# Reading a Minibinder Against Phosphopantetheine Adenylyltransferase

The surface covered here is built around one exposed strand of the target. Greasy side chains line much of it, helices carrying both greasy and polar residues flank it, and the flexible start of the target chain lies close by. The target is phosphopantetheine adenylyltransferase, an enzyme of coenzyme A synthesis. The binder is a 66-residue minibinder that lays a strand of its own along the target's strand and sets a helix beside it.

Nothing here was measured: the structures are computed, and each effect comes from comparing how a structure prediction model scored the interfaces. Whether any of these designs really binds is unknown.

Target sequence: MFRKVVIGGTFNMIHRGHKRILETGLQLAKSAIIGLTSDDFASRFRVEKVIPYEKRRENLEKFLRSIGKPYEIVEIMDSYGIATVDPEIDCIVVSEETLLRAEEINAIRFKKGLEKLTIVVVPILLAEDGKPISADRINSGEIDMEGRVLKR

Starting binder sequence: DENADVPFHIVEDPDAGPDSYVAKAKDKDGREVEFGLAEDPDAVLAGLTPRQRRSLRKIIDALRAR

Folding the sequences together gives this model.
Amino acid sequence: MFRKVVIGGTFNMIHRGHKRILETGLQLAKSAIIGLTSDDFASRFRVEKVIPYEKRRENLEKFLRSIGKPYEIVEIMDSYGIATVDPEIDCIVVSEETLLRAEEINAIRFKKGLEKLTIVVVPILLAEDGKPISADRINSGEIDMEGRVLKR
Amino acid sequence: DENADVPFHIVEDPDAGPDSYVAKAKDKDGREVEFGLAEDPDAVLAGLTPRQRRSLRKIIDALRAR
């Protein structure tokens, strides 16, 4: 069992893919630290509105409490956040789409003299129609948060 | 390479039922290798460093505790 796992994200709308990543991290480690993006950082590259940080945090805590495992939520202002500074972190959980970010974090940790994290990758979950579950598809009404195709 | 990242992909094993997992990684030749929960990580391919083998053992032990 790892000492501390880090998971980063915006968690604007928590869908099945987010839940899989969080559940995997909380199974692998004694504790988890969740880097939740600030409103400013979260809105940097998105087209759609990000709901306020406090609401995203509330929704995230509701899910994490239903799992019943130890966690901490910290605000992050960039893609690296606490993952490049905390020597107690020994594992990172990512999706296939964010694997490169984990490798970048390890390059930074190595340059700082910190131990590299063990990188654990959770596959991107597919919706009922065989396409990836994503926030954009949920926001457009194409699928629900479980990946069921919605009648249009 | 002692400092190379070796990502471990955690996937459900469809043949063994819903709480059965395997870890996957690529060896030094880029070939995908599976590591079952019953396997001894120390008997795994020589392409993993001692640090990477310790990481794999932690993953397997955590998944077994379910």

In the starting design, binder residues Phe8 and Ile10 paired through their backbones with target Ile119 and Val121. Binder Pro7 lay against target Leu99 and Ile119, while binder Asp5 hydrogen-bonded to target Asn106. From the binder's second helix, Ser55, Lys58, Ile59, Ala62 and Leu63 reached target Thr118, Phe2, Val120 and Leu28. This design was the first reference. Each candidate below was built on the reference of its moment and replaced it only if predicted to bind better.

## Ile10 to Met and Ser55 to Glu

Ile10, in the binder's first strand, sat against target Val120 and paired with Val121 through its backbone. Ser55, in the second helix, hydrogen-bonded to target Thr118.

Predicted binding was much weaker, and the reference stayed. The model gave no dependable placement for this candidate, so its new contacts cannot be read. Glutamate is larger than serine and charged, which may have suited the spot beside Thr118 poorly, but the two changes were never separated.

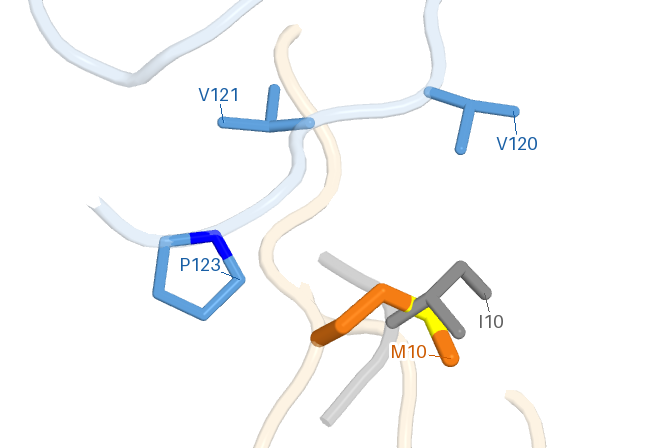
Ile10 to Met laid onto the earlier design's pose, with the old side chain in gray, the new one in orange and target residues Val120, Val121 and Pro123 in blue. Each close-up shows one of several predicted models, with close polar atoms joined by dashes; the text follows the consensus of the predictions, so the two can differ.

## Asp5 to Tyr, Phe8 to Ile and Ala62 to Leu

Asp5, in the loop before the first strand, hydrogen-bonded to target Asn106 and also touched Ile119. Phe8 covered target Thr118 and paired with Ile119 and Val121 through its backbone. Ala62, on the helix, rested on target Leu28.

The candidate was predicted to bind far more weakly, so the reference was kept. Again no trustworthy pose emerged. Tyrosine is much bulkier than aspartate and may have crowded the area near Asn106, though any of the three changes could be responsible.

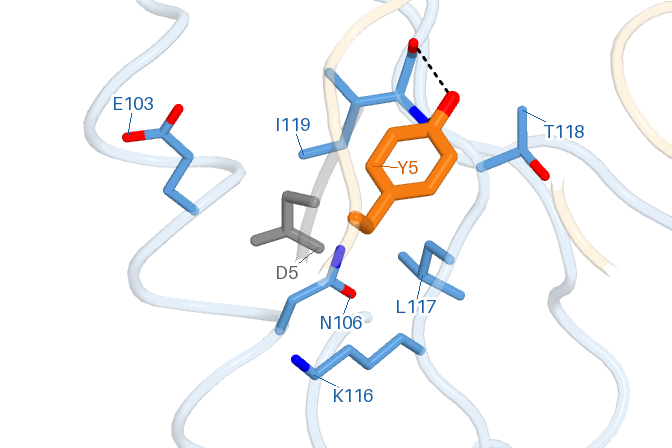
Asp5 to Tyr, with target residues Glu103, Asn106, Lys116, Leu117, Thr118 and Ile119.

## Asn3 to Asp, Arg51 to Ile and Ile59 to Leu

Asn3 lay against target Phe110, and its backbone hydrogen-bonded to Lys116. Arg51, on the helix, only grazed Lys116. Ile59 filled space beside target Phe2 and Val120.

Predicted binding was weaker, and the reference did not change. With no reliable pose to inspect, the contacts cannot show which of the three changes mattered.

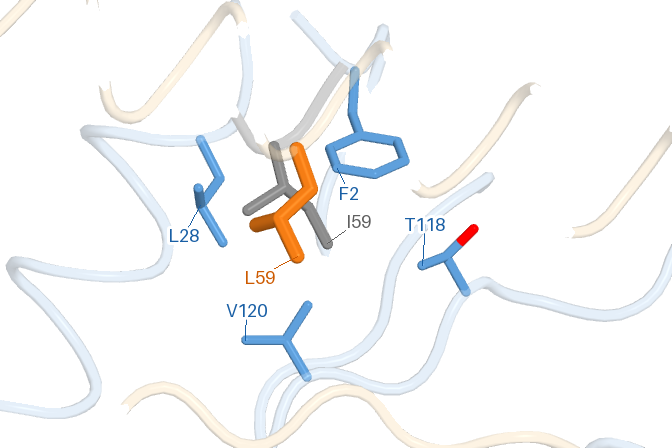
Ile59 to Leu, with target residues Phe2, Leu28, Thr118 and Val120.

## Asp5 to Asn and Pro7 to Ile

Asp5 was hydrogen-bonded to target Asn106, as before. Pro7, at the beginning of the binder's strand, touched target Leu99 and Ile119.

This candidate was predicted to bind much more tightly and became the new reference. Asn5 kept the hydrogen bond to Asn106 and the contact with Ile119. Ile7 still covered Leu99 and Ile119. Next to it, binder Val6 gained backbone pairing with target Ile119; farther away, Lys58 gained it with Met1, and Tyr21 came to rest on Arg20. Phe8 lost its contact with Thr118. Proline fits poorly into paired strands and isoleucine fits well, which may explain the new pairing at Val6, but the two changes share the credit.

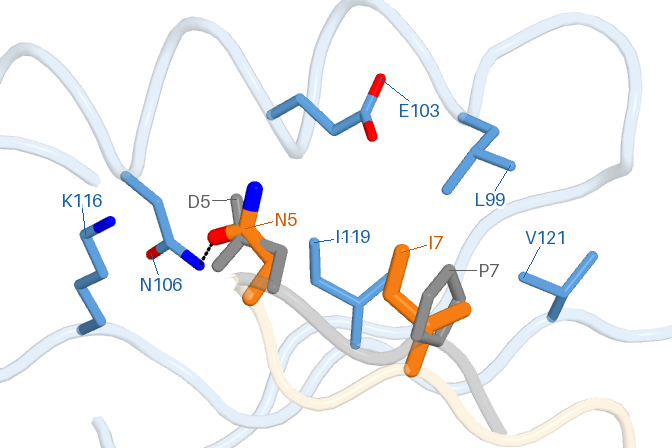
Asp5 to Asn and Pro7 to Ile, with target residues Leu99, Glu103, Asn106, Lys116, Ile119 and Val121.

## Asn3 to Asp and Val11 to Ile

Asn3 still met target Phe110 and held Lys116 through its backbone. Val11, near the end of the first strand, touched target Pro123.

Predicted binding was essentially unchanged, so the reference stayed. Asp3 kept both of the old contacts, while Ile11 lost steady contact with the target and Tyr21 came away from Arg20. The hydrogen bond at position 3 comes from the backbone, which probably explains why it survived a new side chain.

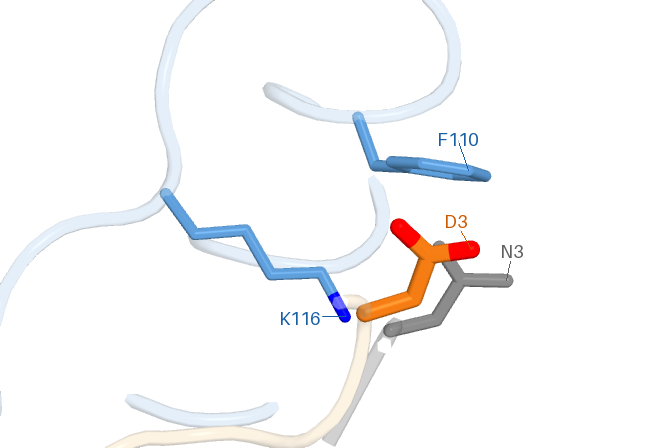
Asn3 to Asp, with target residues Phe110 and Lys116.

## Phe8 to Met, Lys58 to Tyr and Ala62 to Tyr

Phe8 now met the target only through its backbone pairing with Ile119 and Val121. Lys58 paired with target Met1 through its backbone and lay over Met1 and Phe2. Ala62 touched Met1 and Leu28, and its backbone hydrogen-bonded to Gln27.

The candidate was predicted to bind more weakly and was not carried forward. Met8 kept the strand pairing. Tyr58 still covered Met1 and Phe2 but lost its backbone pairing. Tyr62 hydrogen-bonded to Thr24 and spread over Thr24, Gln27 and Leu28, yet Val11, Tyr21 and Ile59 each lost a target contact. The bulk of the tyrosines may have pushed neighbors out of place, though the three changes cannot be separated.

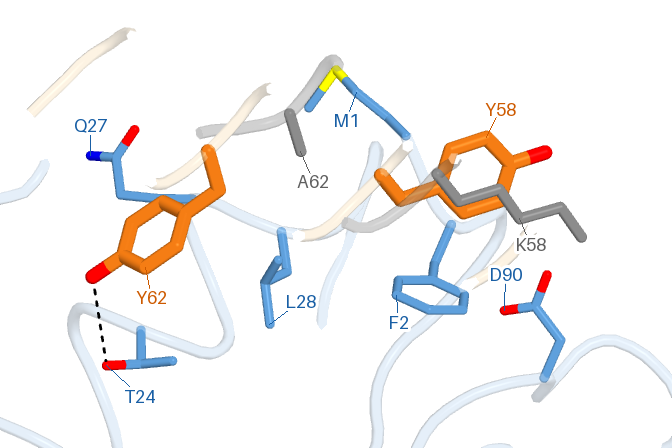
Ala62 to Tyr and Lys58 to Tyr, with target residues Met1, Phe2, Thr24, Gln27, Leu28 and Asp90.

## Leu37 to Ile

Leu37 sat in a binder loop with no steady contact to the target.

Predicted binding held level, and the reference remained. Ile37 made no target contact either; the only listed difference was that Tyr21 no longer rested on Arg20. A swap between two greasy residues of equal size, away from the target, would be expected to matter little.

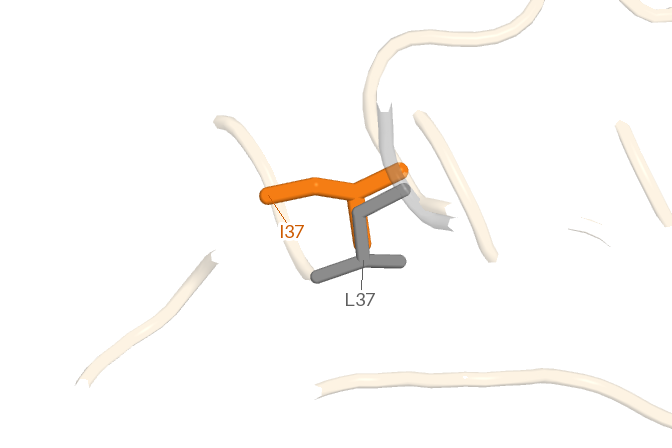
Leu37 to Ile, a position with no target residue close enough to be drawn.

## Glu12 to Gln

Glu12, at the end of the first strand, formed a salt bridge with target Arg20.

The prediction hardly moved, and the reference was retained. Gln12 carries no charge, so the salt bridge was gone and only a faint contact with Arg20 remained. Tyr21 also left Arg20. This suggests that the charge pair added little to predicted binding.

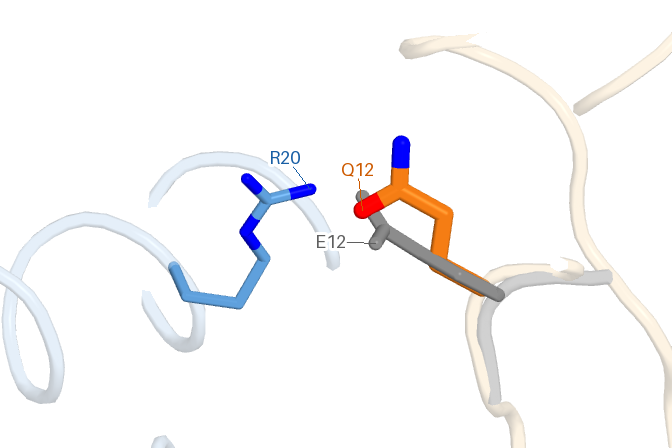
Glu12 to Gln, with target residue Arg20.

## Ile10 to Val, Glu12 to Pro and Tyr21 to Asp

Ile10 touched target Leu28 and Val120 and paired with Val121 through its backbone. Glu12 held its salt bridge with Arg20. Tyr21, in the second strand, hydrogen-bonded to Arg20 and lay against it.

Predicted binding was weaker, leaving the reference in place. Val10 kept Val120 and the backbone pairing but lost Leu28. Pro12 made only slight contact with Arg20, while Asp21 formed a new salt bridge with it. That gain did not rescue the candidate. Proline's poor fit in a strand may have contributed, but no single change can be blamed.

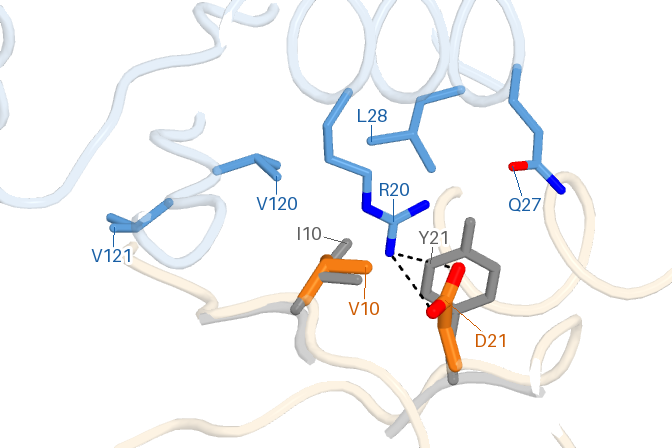
Ile10 to Val and Tyr21 to Asp, with target residues Arg20, Gln27, Leu28, Val120 and Val121.

## Asn3 to Asp, Ile10 to Leu and Gly36 to Arg

Asn3 and Ile10 had the contacts already described: Phe110 and Lys116 for the first, Leu28, Val120 and Val121 for the second. Gly36, in the third strand, had no steady target contact.

The candidate was predicted to bind more tightly and became the reference. Asp3 kept its backbone hydrogen bond to Lys116 but no longer touched Phe110. Leu10 kept Val120 and the pairing with Val121 but lost Leu28. Arg36 stayed clear of the target, and Tyr21 again left Arg20. The listed contacts shrank, so they do not explain the gain, which belongs to the three changes jointly.

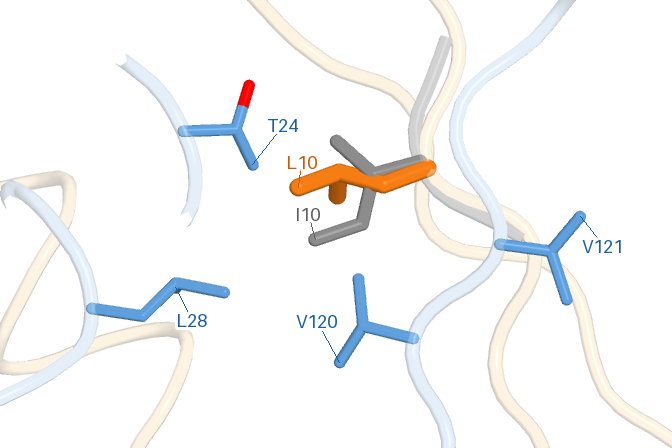
Ile10 to Leu, with target residues Thr24, Leu28, Val120 and Val121.

## Lys58 to Glu

Lys58 covered target Met1 and Phe2, paired with Met1 through its backbone and formed a salt bridge with Asp90.

Predicted binding was nearly identical, and the reference stood. Glu58 kept the pairing and the cover over both residues. It lost the salt bridge, as a negative side chain must beside Asp90, but its side chain gained a hydrogen bond to Met1's backbone. That new bond may have offset the loss.

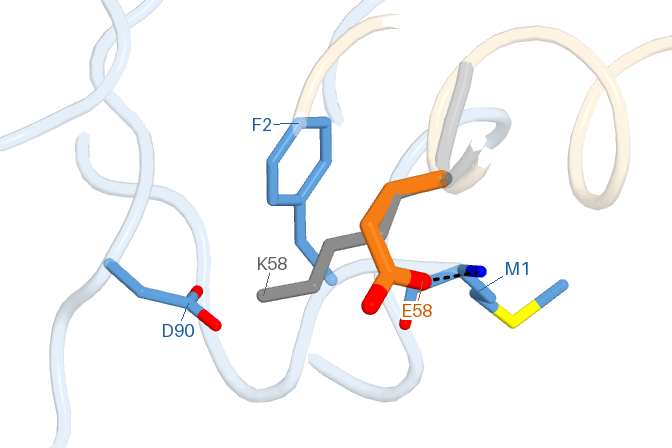
Lys58 to Glu, with target residues Met1, Phe2 and Asp90.

## Ile7 to Asp, Leu10 to Ile and Ile59 to Gly

Ile7 lay on target Leu99 and Ile119. Leu10 sat against Val120 and paired with Val121. Ile59 covered Phe2 and Leu28.

Predicted binding was far weaker, and the reference was kept. The model could not place this candidate with confidence. Ile10 was merely the earlier residue restored, whereas Asp7 and Gly59 each removed a greasy side chain facing greasy target residues. That loss is a plausible cause, though how it divides between them is unknown.

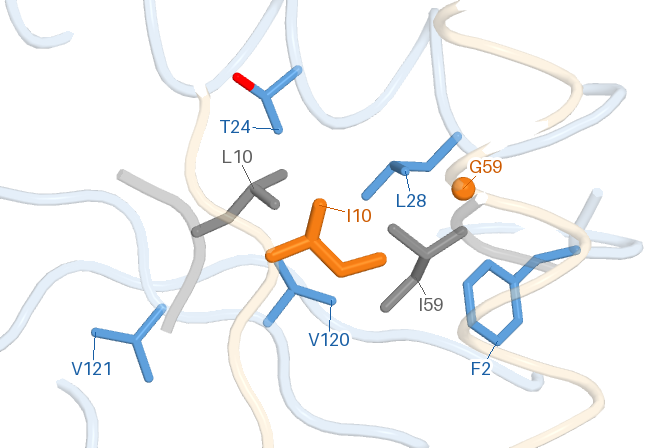
Leu10 to Ile and Ile59 to Gly laid onto the earlier design's pose, with target residues Phe2, Thr24, Leu28, Val120 and Val121.

## Lys58 to Trp

Lys58 still combined its cover over target Met1 and Phe2 with the backbone pairing to Met1 and the salt bridge to Asp90.

The candidate was predicted to bind much more weakly, so the reference remained. Here the change was alone, and the drop belongs to it. Trp58 still lay on Met1 and Phe2 but lost the pairing and the salt bridge. Phe8 and Ser55 gained contacts, while Val11, Ala62 and Leu63 lost some. Because Glu58 also lacked the salt bridge at no clear cost, tryptophan's bulk seems the likelier problem.

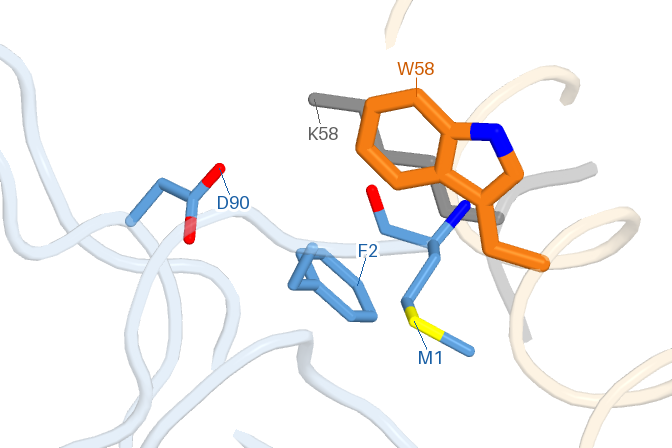
Lys58 to Trp, with target residues Met1, Phe2 and Asp90.

## Ile7 to Phe

Ile7 covered target Leu99 and Ile119.

Predicted binding was practically equal, and the reference did not change. Phe7 kept both contacts and added Glu103. Leu10 gained Leu28, while binder Lys58 came near target Arg3, which carries the same charge. Both side chains at position 7 are greasy, which probably suits Leu99 and Ile119 either way.

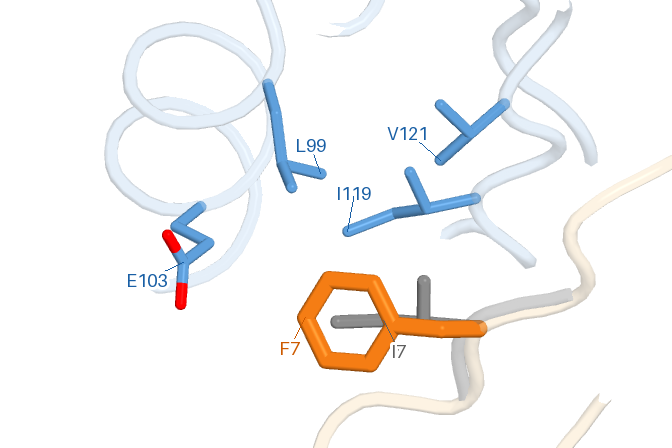
Ile7 to Phe, with target residues Leu99, Glu103, Ile119 and Val121.

## Ala25 to Phe

Ala25, in the second strand, had no steady contact with the target.

Predicted binding was stronger, and this candidate became the reference. Phe25 did not touch the target either. Elsewhere, Phe8 regained Thr118 and Leu63 gained Gln27, while Arg66 lost Gln27. The change acted alone, so the gain is its own, but any effect must be indirect and the contacts do not show how it arose.

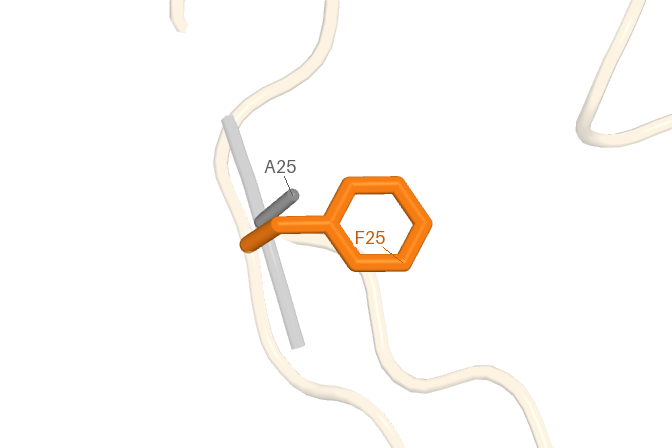
Ala25 to Phe, a position with no target residue close enough to be drawn.

## Glu12 to Gln, Tyr21 to Arg and Arg51 to Gln

Glu12 held its salt bridge with target Arg20. Tyr21 only brushed Gln27, and Arg51 made slight contact with Lys116 and Leu117.

The candidate was predicted to bind about equally well, so the reference was retained. Gln12 kept a trace of contact with Arg20, Arg21 gained a hydrogen bond to Gln27, and Gln51 had no steady contact. As with Gln12 alone, losing the salt bridge brought no clear penalty; these contacts seem to carry little weight.

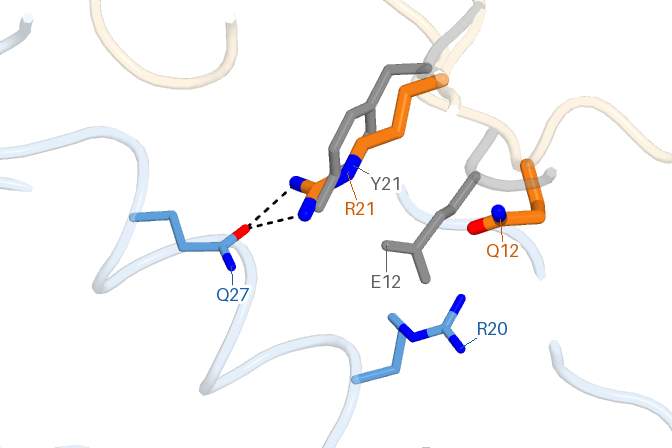
Tyr21 to Arg and Glu12 to Gln, with target residues Arg20 and Gln27.

## Val6 to His, Phe8 to Gln and Lys58 to Trp

Val6 paired with target Ile119 through its backbone. Phe8 covered Thr118 and paired with Ile119 and Val121. Lys58 lay over Met1 and Phe2 and bridged to Asp90.

Predicted binding was far weaker, and the reference stayed. No dependable pose was found. Trp58 had brought a similar drop by itself, so it may account for much of this one; the shares of His6 and Gln8 remain unknown.

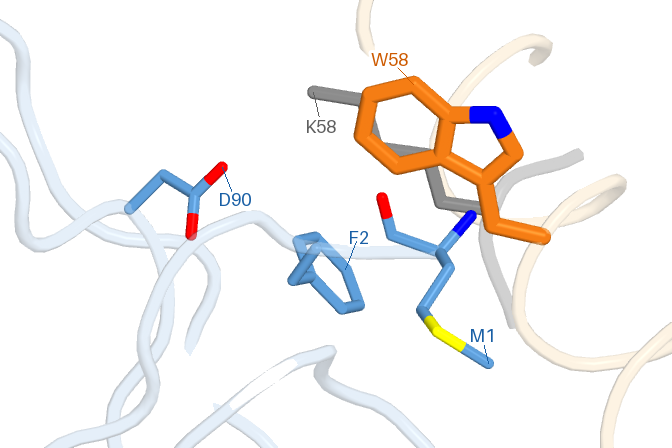
Lys58 to Trp, with target residues Met1, Phe2 and Asp90.

## The best design overall

The best candidate was the reference set by Ala25 to Phe. It differs from the start by Asp3, Asn5, Ile7, Leu10, Phe25 and Arg36, and its predicted binding is much stronger than the starting design's.

Final binder sequence: DEDANVIFHLVEDPDAGPDSYVAKFKDKDGREVEFRLAEDPDAVLAGLTPRQRRSLRKIIDALRAR

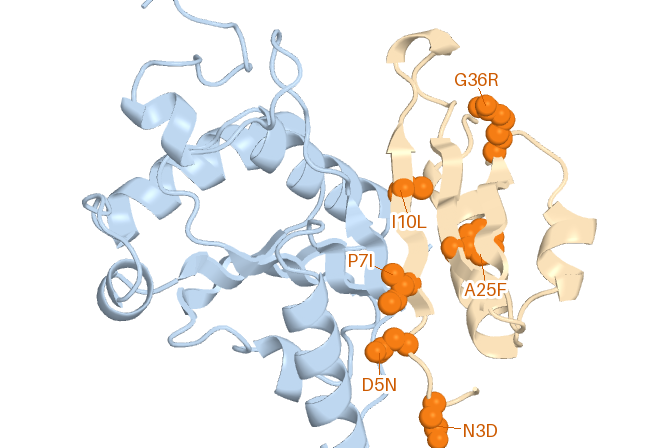
The whole final complex, with the target in pale blue, the binder in pale orange and the side chains that differ from the start as orange spheres.

## What this target wants from a binder

The predictions favor a binder strand, residues 6 to 10, that pairs with target Ile119 and Val121. Position 7 needs a greasy side chain against Leu99 and Ile119: isoleucine and phenylalanine scored alike, while aspartate appeared only in a much weaker combination. Leucine at 10 belongs to the best design, though its own share is unproven. Phenylalanine at 8 is the safer choice, since isoleucine, methionine and glutamine all came in weaker candidates, always with other changes. Asparagine at 5 keeps the hydrogen bond to Asn106.

On the helix, the predictions favor serine at 55 beside Thr118, isoleucine at 59 against Phe2 and Leu28, and a small alanine at 62 near Met1 and Leu28. The alternatives tried there did worse, but never alone. Position 58 accepts lysine or glutamate over Met1 and Phe2. Tryptophan there is the clearest thing to avoid.

Some places are forgiving. Glutamine can replace Glu12 opposite Arg20 at little predicted cost, and position 3 holds Lys116 through its backbone. Finally, Phe25 shows that a residue out of the target's reach can still improve the prediction, even when the contacts do not say why.